The target was a Bacillota Immunity protein 40 domain-containing protein.

Target sequence: MQDYIVLLGRAGLEYHDKKGIKYFVDSELCMGDEYDEYDYAIYVDSIKRMDSDRNLNNNEKIKIAEKVLFLCKKDGMKPQLFYDK

Starting nanobody sequence: DVQLVESGGGLVQPGGSLRLSCAASGFTFSSYGMGWFRQAPGKEREFIGAISASGGIRFYAVSEWGRFTISRDNSKNTLYLQMNSLRPEDTAVYYCAAHRLLLRFYGPRANYWGQGTLVTVSS

Modelled complex:
């Protein structure tokens, strides 16, 4: 089963892992000119498991963020991780 | 010669389900983002959703729908649309589309378009 991202319009996304678990990731489409260093902002501290009230620890958030980053880069986006929200 | 051929349309009762397929040929399918659009009689063509070349990024025009799921099988050069809980207002001709740049589907652009398959939702 492949993991994937669902974009929620211009802001926010869901990360769906290989087991079907969904994570909300605050994020934002950054429609600058073609010379911008990034076109998509990903807010690492925002990451939450959608089927649980349990807060993720920092290592768990980083793991999900790296998966999201990889998927975005693989399909030609220029994502950037932001810490602090 | 590029071809996108939709299939799986037909008559279905309200509340029913259909799975549409789009068979692609004449281009490197795995290098293109794919999308679904529909056009009801007398209306403009409407974006439904899109999926990136690898399948790793998906997005839908109406996030609360939850009724439609887009997927692809790059080994079979085929795009899919699973439609559940169908309503009469889903009656339309459904088109698949291909674009090298996934986000261009927001500005309803495509490099290639299919011919369409009719979906009729009626009692």

Every structure and every effect on binding described here was computed, so take them as plausible predictions rather than measurements.

## Mutant 1: S54D

Let's begin in the binder's CDR2 with S54D. The serine rested against target K74 and hydrogen-bonded to target D75 through both backbone and side chain. The predicted binding call: greatly weakened relative to the starting design, which remained the current lead.

No reliable bound arrangement emerged. Probably the small hydroxyl suited D75, whereas aspartate could not donate its hydrogen bond and brought a like charge.

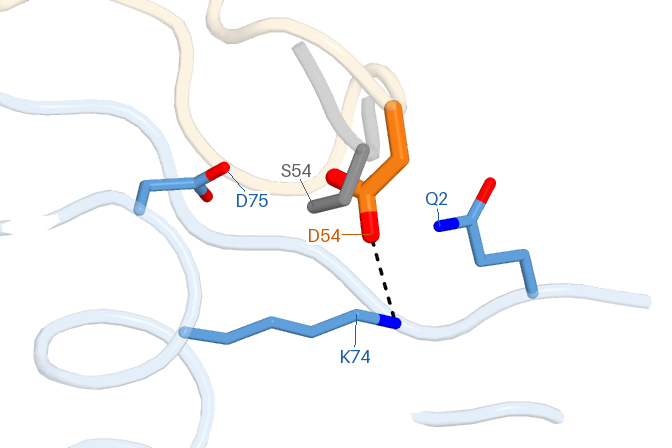
S54D is shown near target Q2, K74 and D75, with the old side chain in gray, the new one in orange and target residues in blue. Only one of the repeated predictions is pictured each time, with dashes for its possible hydrogen bonds; only those that persist from model to model count as bonds in the text.

## Mutant 2: I57F

I57F put an aromatic ring in place of a CDR2 isoleucine that lay against target L7 and M77. Now, when it came to this substitution, predicted binding got much worse.

The mutant could not be placed on the target with confidence. Both side chains are hydrophobic, so the likely trouble was the ring's size and shape.

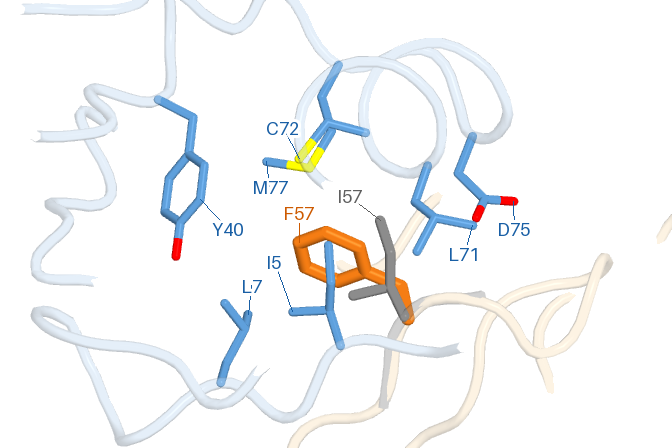
I57F is shown among target I5, L7, Y40, L71, C72, D75 and M77.

## Mutant 3: S54K

Back at the binder serine beside target K74 and D75, S54K introduced a long, positive side chain. Following this substitution, the binder was expected to bind more weakly.

Its pose was uncertain. Lysine might attract D75, but that apparently could not replace serine's compact hydrogen bonding.

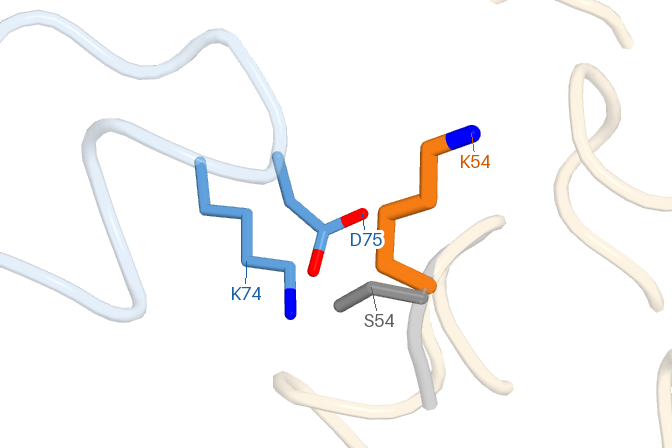
S54K is shown beside target K74 and D75.

## Mutant 4: G56R

G56R added a side chain to a CDR2 glycine whose only contact was a backbone hydrogen bond with I5, on a target strand. The computed call: binding improved relative to the current lead.

Arginine kept that bond, leaned on target Q2 and L71, and made both a salt bridge with target D3 and a hydrogen bond to its backbone. Binder I57 shifted from target M77 to I5, while binder L103 met target D39 and M77. Either the arginine's own contacts or this repacking may have helped in this background. G56R was carried forward.

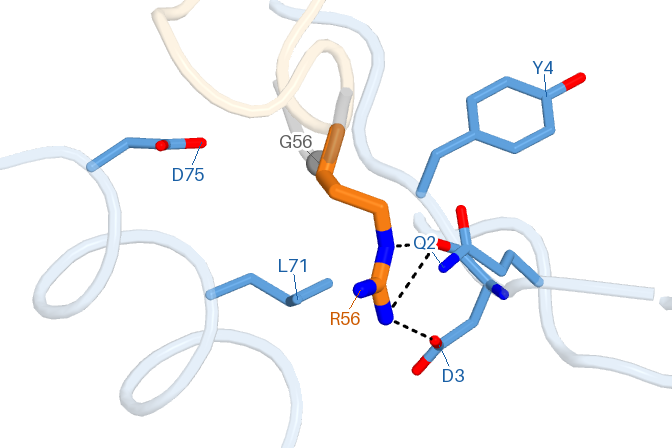
G56R is shown with target Q2, D3, Y4, L71 and D75.

## Mutant 5: R58L

R58L replaced a CDR2 arginine that touched target Y4 and paired its backbone with target I5 and L7. When it came to R58L, modelled binding got better.

Leucine preserved all of that and also reached target V6. A compact hydrophobic side chain plausibly suited this face of the strand better than a long, charged one. The current lead now carried G56R and R58L.

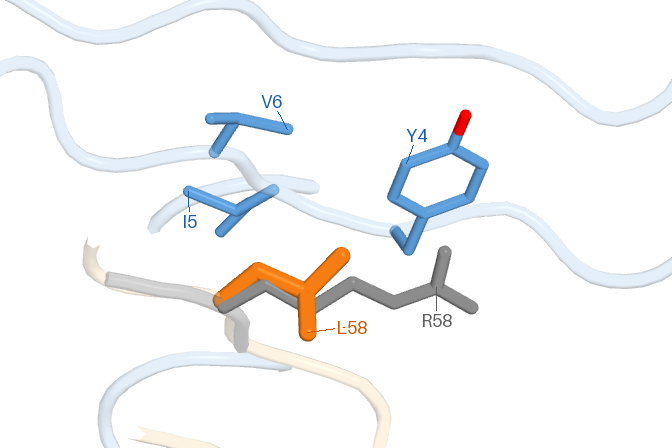
R58L is shown against target Y4, I5 and V6.

## Mutant 6: Y106N

Over in CDR3, Y106N exchanged a tyrosine lying against target R10 and L29 for a small amide. Following Y106N, the binder was predicted to bind far more weakly.

Asparagine made no lasting contact with the target. Presumably it lacked the reach and broad surface that let the ring cover those residues.

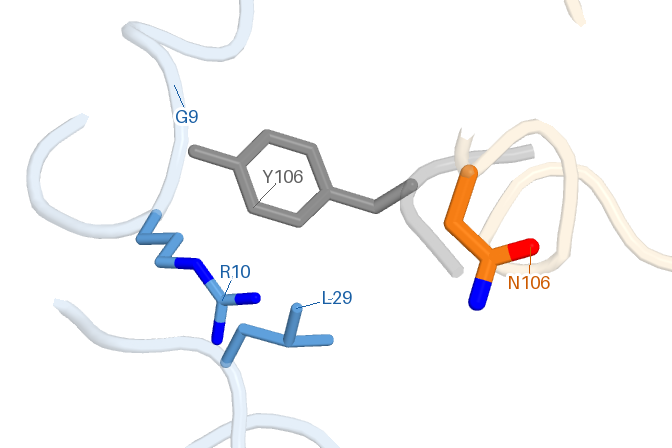
Y106N is shown near target G9, R10 and L29.

## Mutant 7: S54N

S54N put a neutral, polar residue where the binder's serine held target D75 through backbone and side chain. The predicted call: binding greatly weakened relative to the current lead.

Asparagine still hydrogen-bonded to D75, but the bond from its backbone was gone. New backbone bonds from binder Y60 to target L7 and G9 did not make up the difference. This suggested that serine's exact geometry mattered, beyond its polarity.

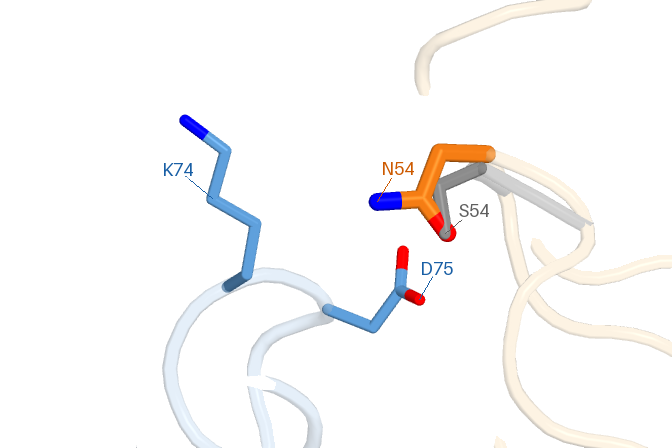
S54N is shown next to target K74 and D75.

## Mutant 8: S52D

Another CDR2 serine also touched and hydrogen-bonded to target D75, and S52D made it acidic. Now, when it came to S52D, computed binding got much worse.

There was no trustworthy pose to inspect. A reasonable guess is that a hydrogen-bond donor had given way to a carboxylate that repelled D75.

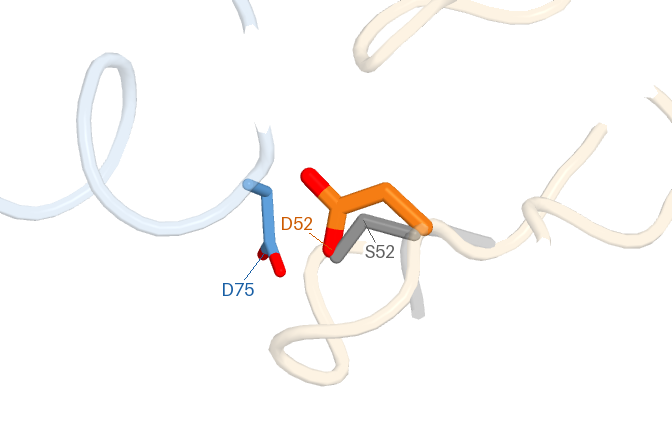
S52D is shown near target D75, with the mutant laid onto the earlier design's pose.

## Mutant 9: P108L

P108L replaced a CDR3 proline that had no consistent contact with the target. Following this substitution, the binder was predicted to bind more strongly.

Leucine had no such contact either, and binder L58 lost touch with target Y4. However, binder L101 now met target K78, binder L102 formed a backbone hydrogen bond with target G76, and binder I57 regained target M77. Removing proline's backbone constraint may have let CDR3 settle against the target. P108L joined G56R and R58L in the current lead.

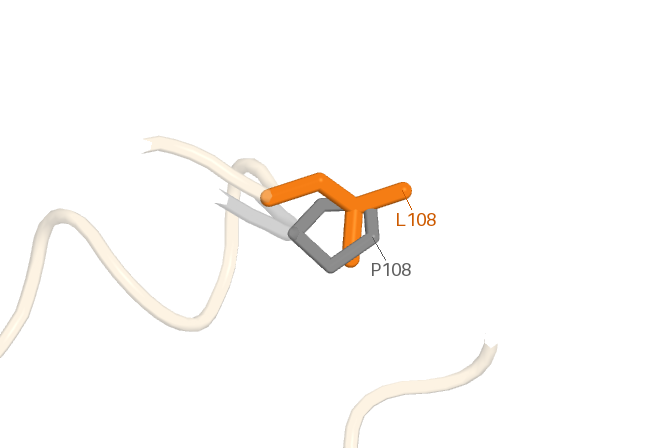
P108L is shown with no target residue close enough to be drawn.

## Mutant 10: R56P

R56P removed the binder arginine that bridged to target D3, touched Q2 and L71, and paired with the I5 backbone, while sitting near the like charge of target K74. The modelled call: binding greatly weakened relative to the current lead.

Proline kept the I5 bond and touched target Y4, L71 and D75. Binder G55 gained a backbone bond to D75, while binder I57 lost contact with it. The rigid ring may have distorted the CDR2 turn around that aspartate.

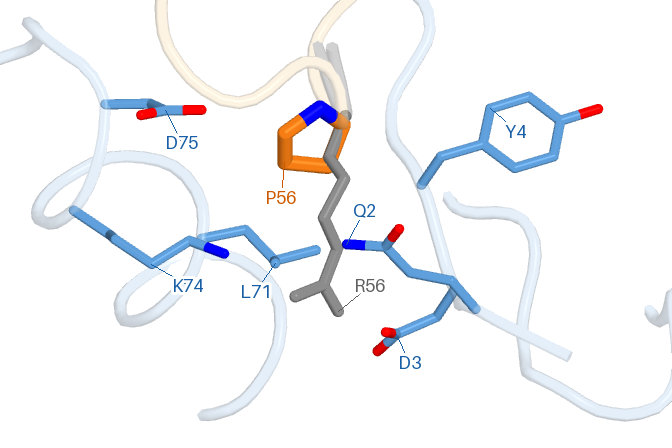
R56P is shown among target Q2, D3, Y4, L71, K74 and D75.

## Mutant 11: R56G

R56G turned that same arginine, with its side-chain contacts to target Q2, D3 and L71, back into glycine. When it came to R56G, predicted binding stayed about where it was.

Glycine retained only the backbone bond with target I5. Binder I57 lost target C72, D75 and M77, while binder L58 and Y60 picked up target Y4 and V6, respectively. The contacts did not readily explain the tie, though perhaps arginine mattered less once P108L was present. The current lead kept R56.

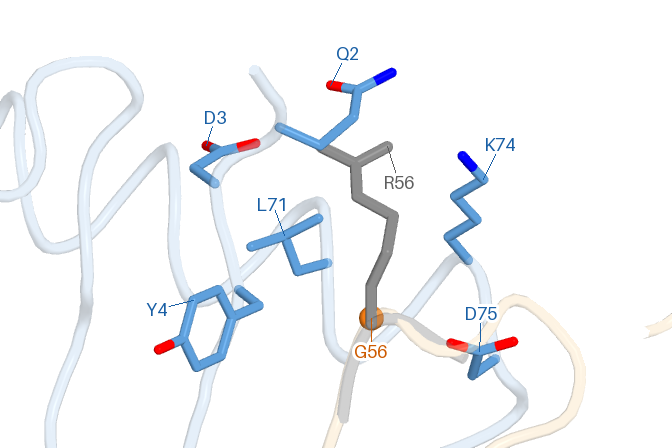
R56G is shown with target Q2, D3, Y4, L71, K74 and D75.

## Mutant 12: S52Y

At binder position 52, where serine hydrogen-bonded to target D75, S52Y moved the hydroxyl to the end of a large ring. Following S52Y, the binder was expected to bind far more weakly.

No convincing complex appeared. Probably the hydroxyl needed to sit close to the backbone, in a space too tight for tyrosine.

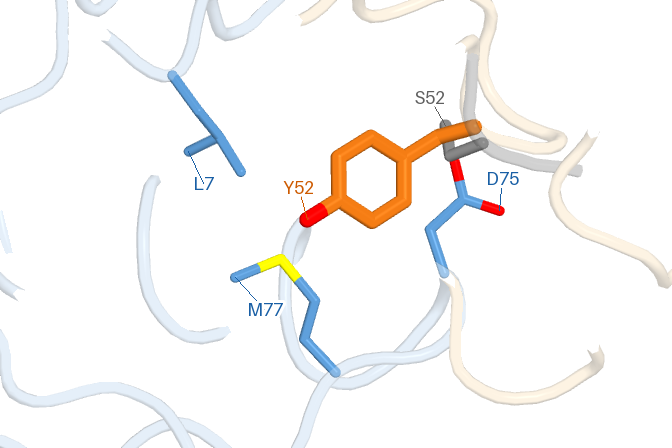
S52Y is shown near target L7, D75 and M77, with the mutant laid onto the earlier design's pose.

## Mutant 13: F59W

F59W enlarged a CDR2 ring that covered target L7, G9 and L29. The computed call: binding essentially unchanged relative to the current lead.

Tryptophan stayed against L7 and L29 and hydrogen-bonded to the G9 backbone, while binder L58 regained target Y4. The site seemed to accept either aromatic residue, and the current lead kept F59.

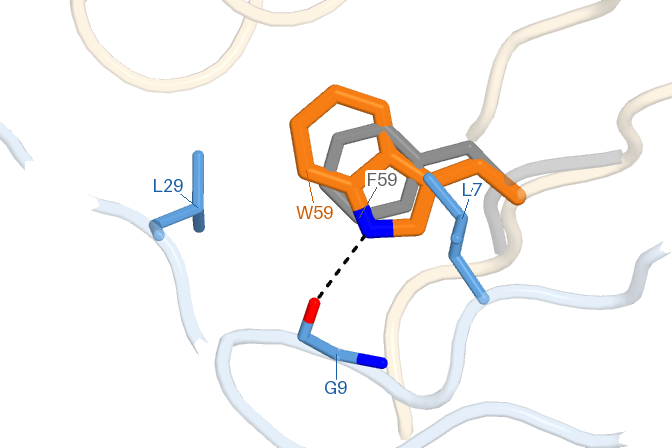
F59W is shown against target L7, G9 and L29.

## Mutant 14: S52I

S52I swapped the binder serine bonded to target D75 for a branched hydrophobic residue. Now, when it came to S52I, modelled binding got much worse.

The binder's placement was unresolved. With aspartate, tyrosine and isoleucine all faring poorly, the simplest reading was that this position needed a small hydrogen-bond donor.

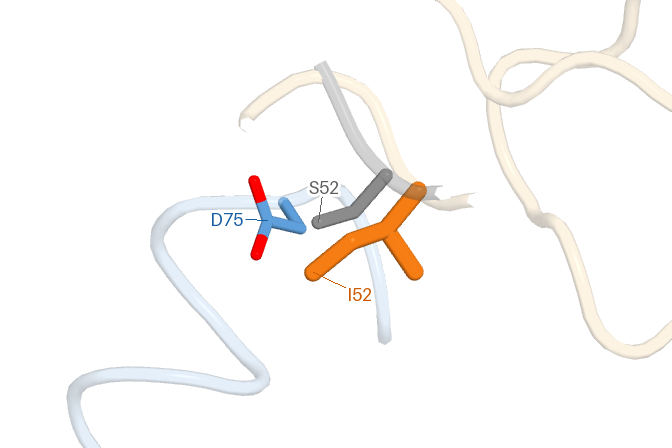
S52I is shown beside target D75.

## Mutant 15: L102E

L102E put a negative charge on a CDR3 position where leucine nestled against target M77 and bonded, backbone to backbone, with target G76. Following L102E, the binder was predicted to bind more weakly.

Glutamate lost both contacts and merely grazed target D75. Despite some gains elsewhere, binder I57 also let go of target L7 and M77, and binder F59 of target G9. A carboxylate was probably a poor match for a methionine surface with an aspartate nearby.

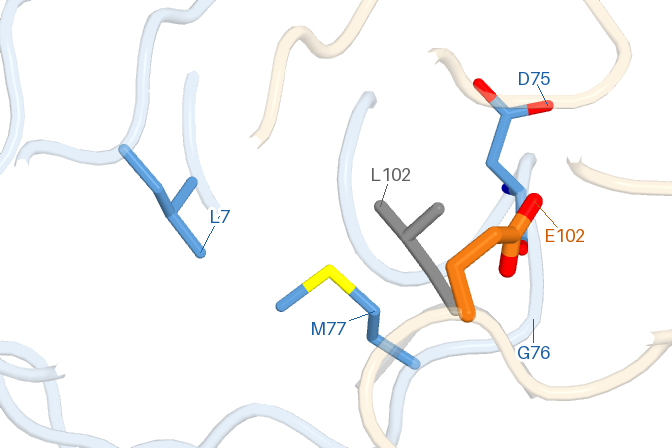
L102E is shown near target L7, D75, G76 and M77.

## Mutant 16: L58S

L58S shortened the binder leucine that touched target V6 and paired with the backbone of target I5 and L7. The predicted call: binding weakened relative to the current lead.

Serine maintained the pairing but no longer reached V6, and among other shifts, binder L101 left target K78. The strand pairing apparently benefited from a hydrophobic side chain alongside it.

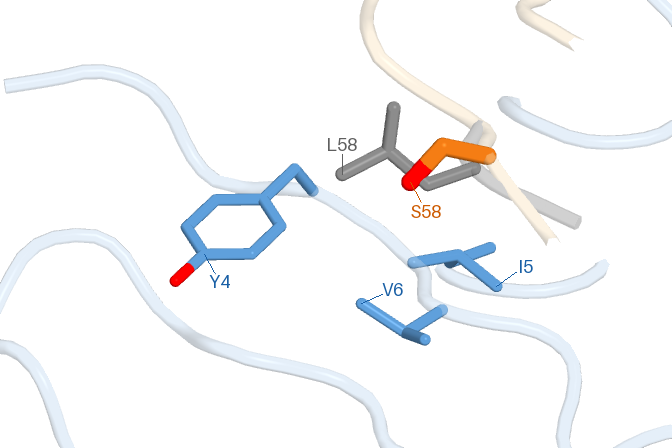
L58S is shown with target Y4, I5 and V6.

## Mutant 17: R104G

R104G stripped the side chain from a CDR3 arginine that only brushed target M31. When it came to R104G, computed binding got worse.

Glycine made no persistent contact. Binder L58 regained target Y4, but binder I57, L101 and L102 lost their respective contacts with target M77, K78 and G76, the very ones that had arrived with P108L. Glycine's flexibility may have unsettled the loop.

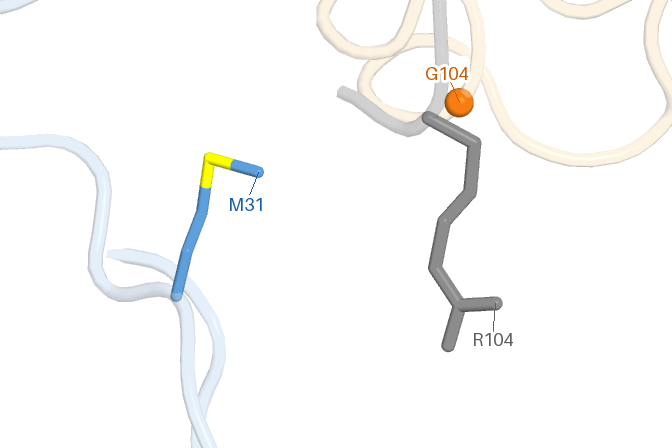
R104G is shown near target M31.

## The resulting design

The best design of the series carried G56R, R58L and P108L. It was predicted to bind far better than the start, with a confidently modelled interface.

Final sequence: DVQLVESGGGLVQPGGSLRLSCAASGFTFSSYGMGWFRQAPGKEREFIGAISASGRILFYAVSEWGRFTISRDNSKNTLYLQMNSLRPEDTAVYYCAAHRLLLRFYGLRANYWGQGTLVTVSS

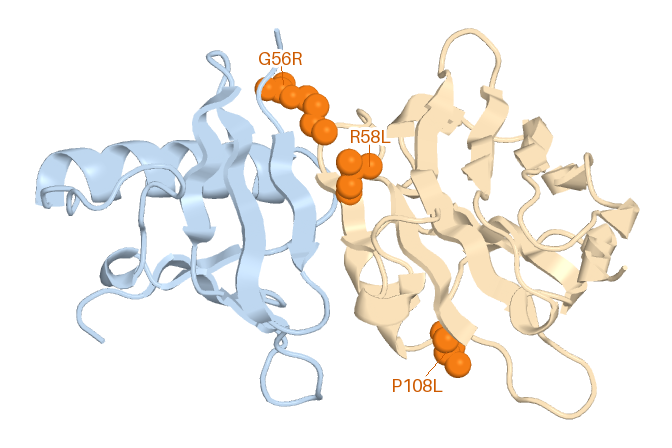
The whole final complex is shown with the target in pale blue, the binder in pale orange and the side chains that differ from the start as orange spheres.

So what did this target want? The predictions favored a CDR2 that paired its backbone with the target strand at I5 and L7, supported by hydrophobic side chains. On the binder, that meant isoleucine over phenylalanine at 57, leucine over arginine or serine at 58, and either phenylalanine or tryptophan at 59. They also favored the binder's small S52 and S54 as hydrogen-bond donors to target D75. Binder position 56 accepted arginine or glycine in the final background.

In CDR3, the predictions favored hydrophobic L102 against target M77 and aromatic Y106 against target R10 and L29. Binder L101 and L103 added packing, though neither was varied. Binder R104 and L108 were preferred despite little or no direct contact, probably through their effect on loop shape.

The binder substitutions to avoid, by these predictions, were larger or charged residues at 52 and 54, proline at 56 or 108, an aromatic ring at 57, small polar residues at 58 or 106, an acid at 102 and glycine at 104.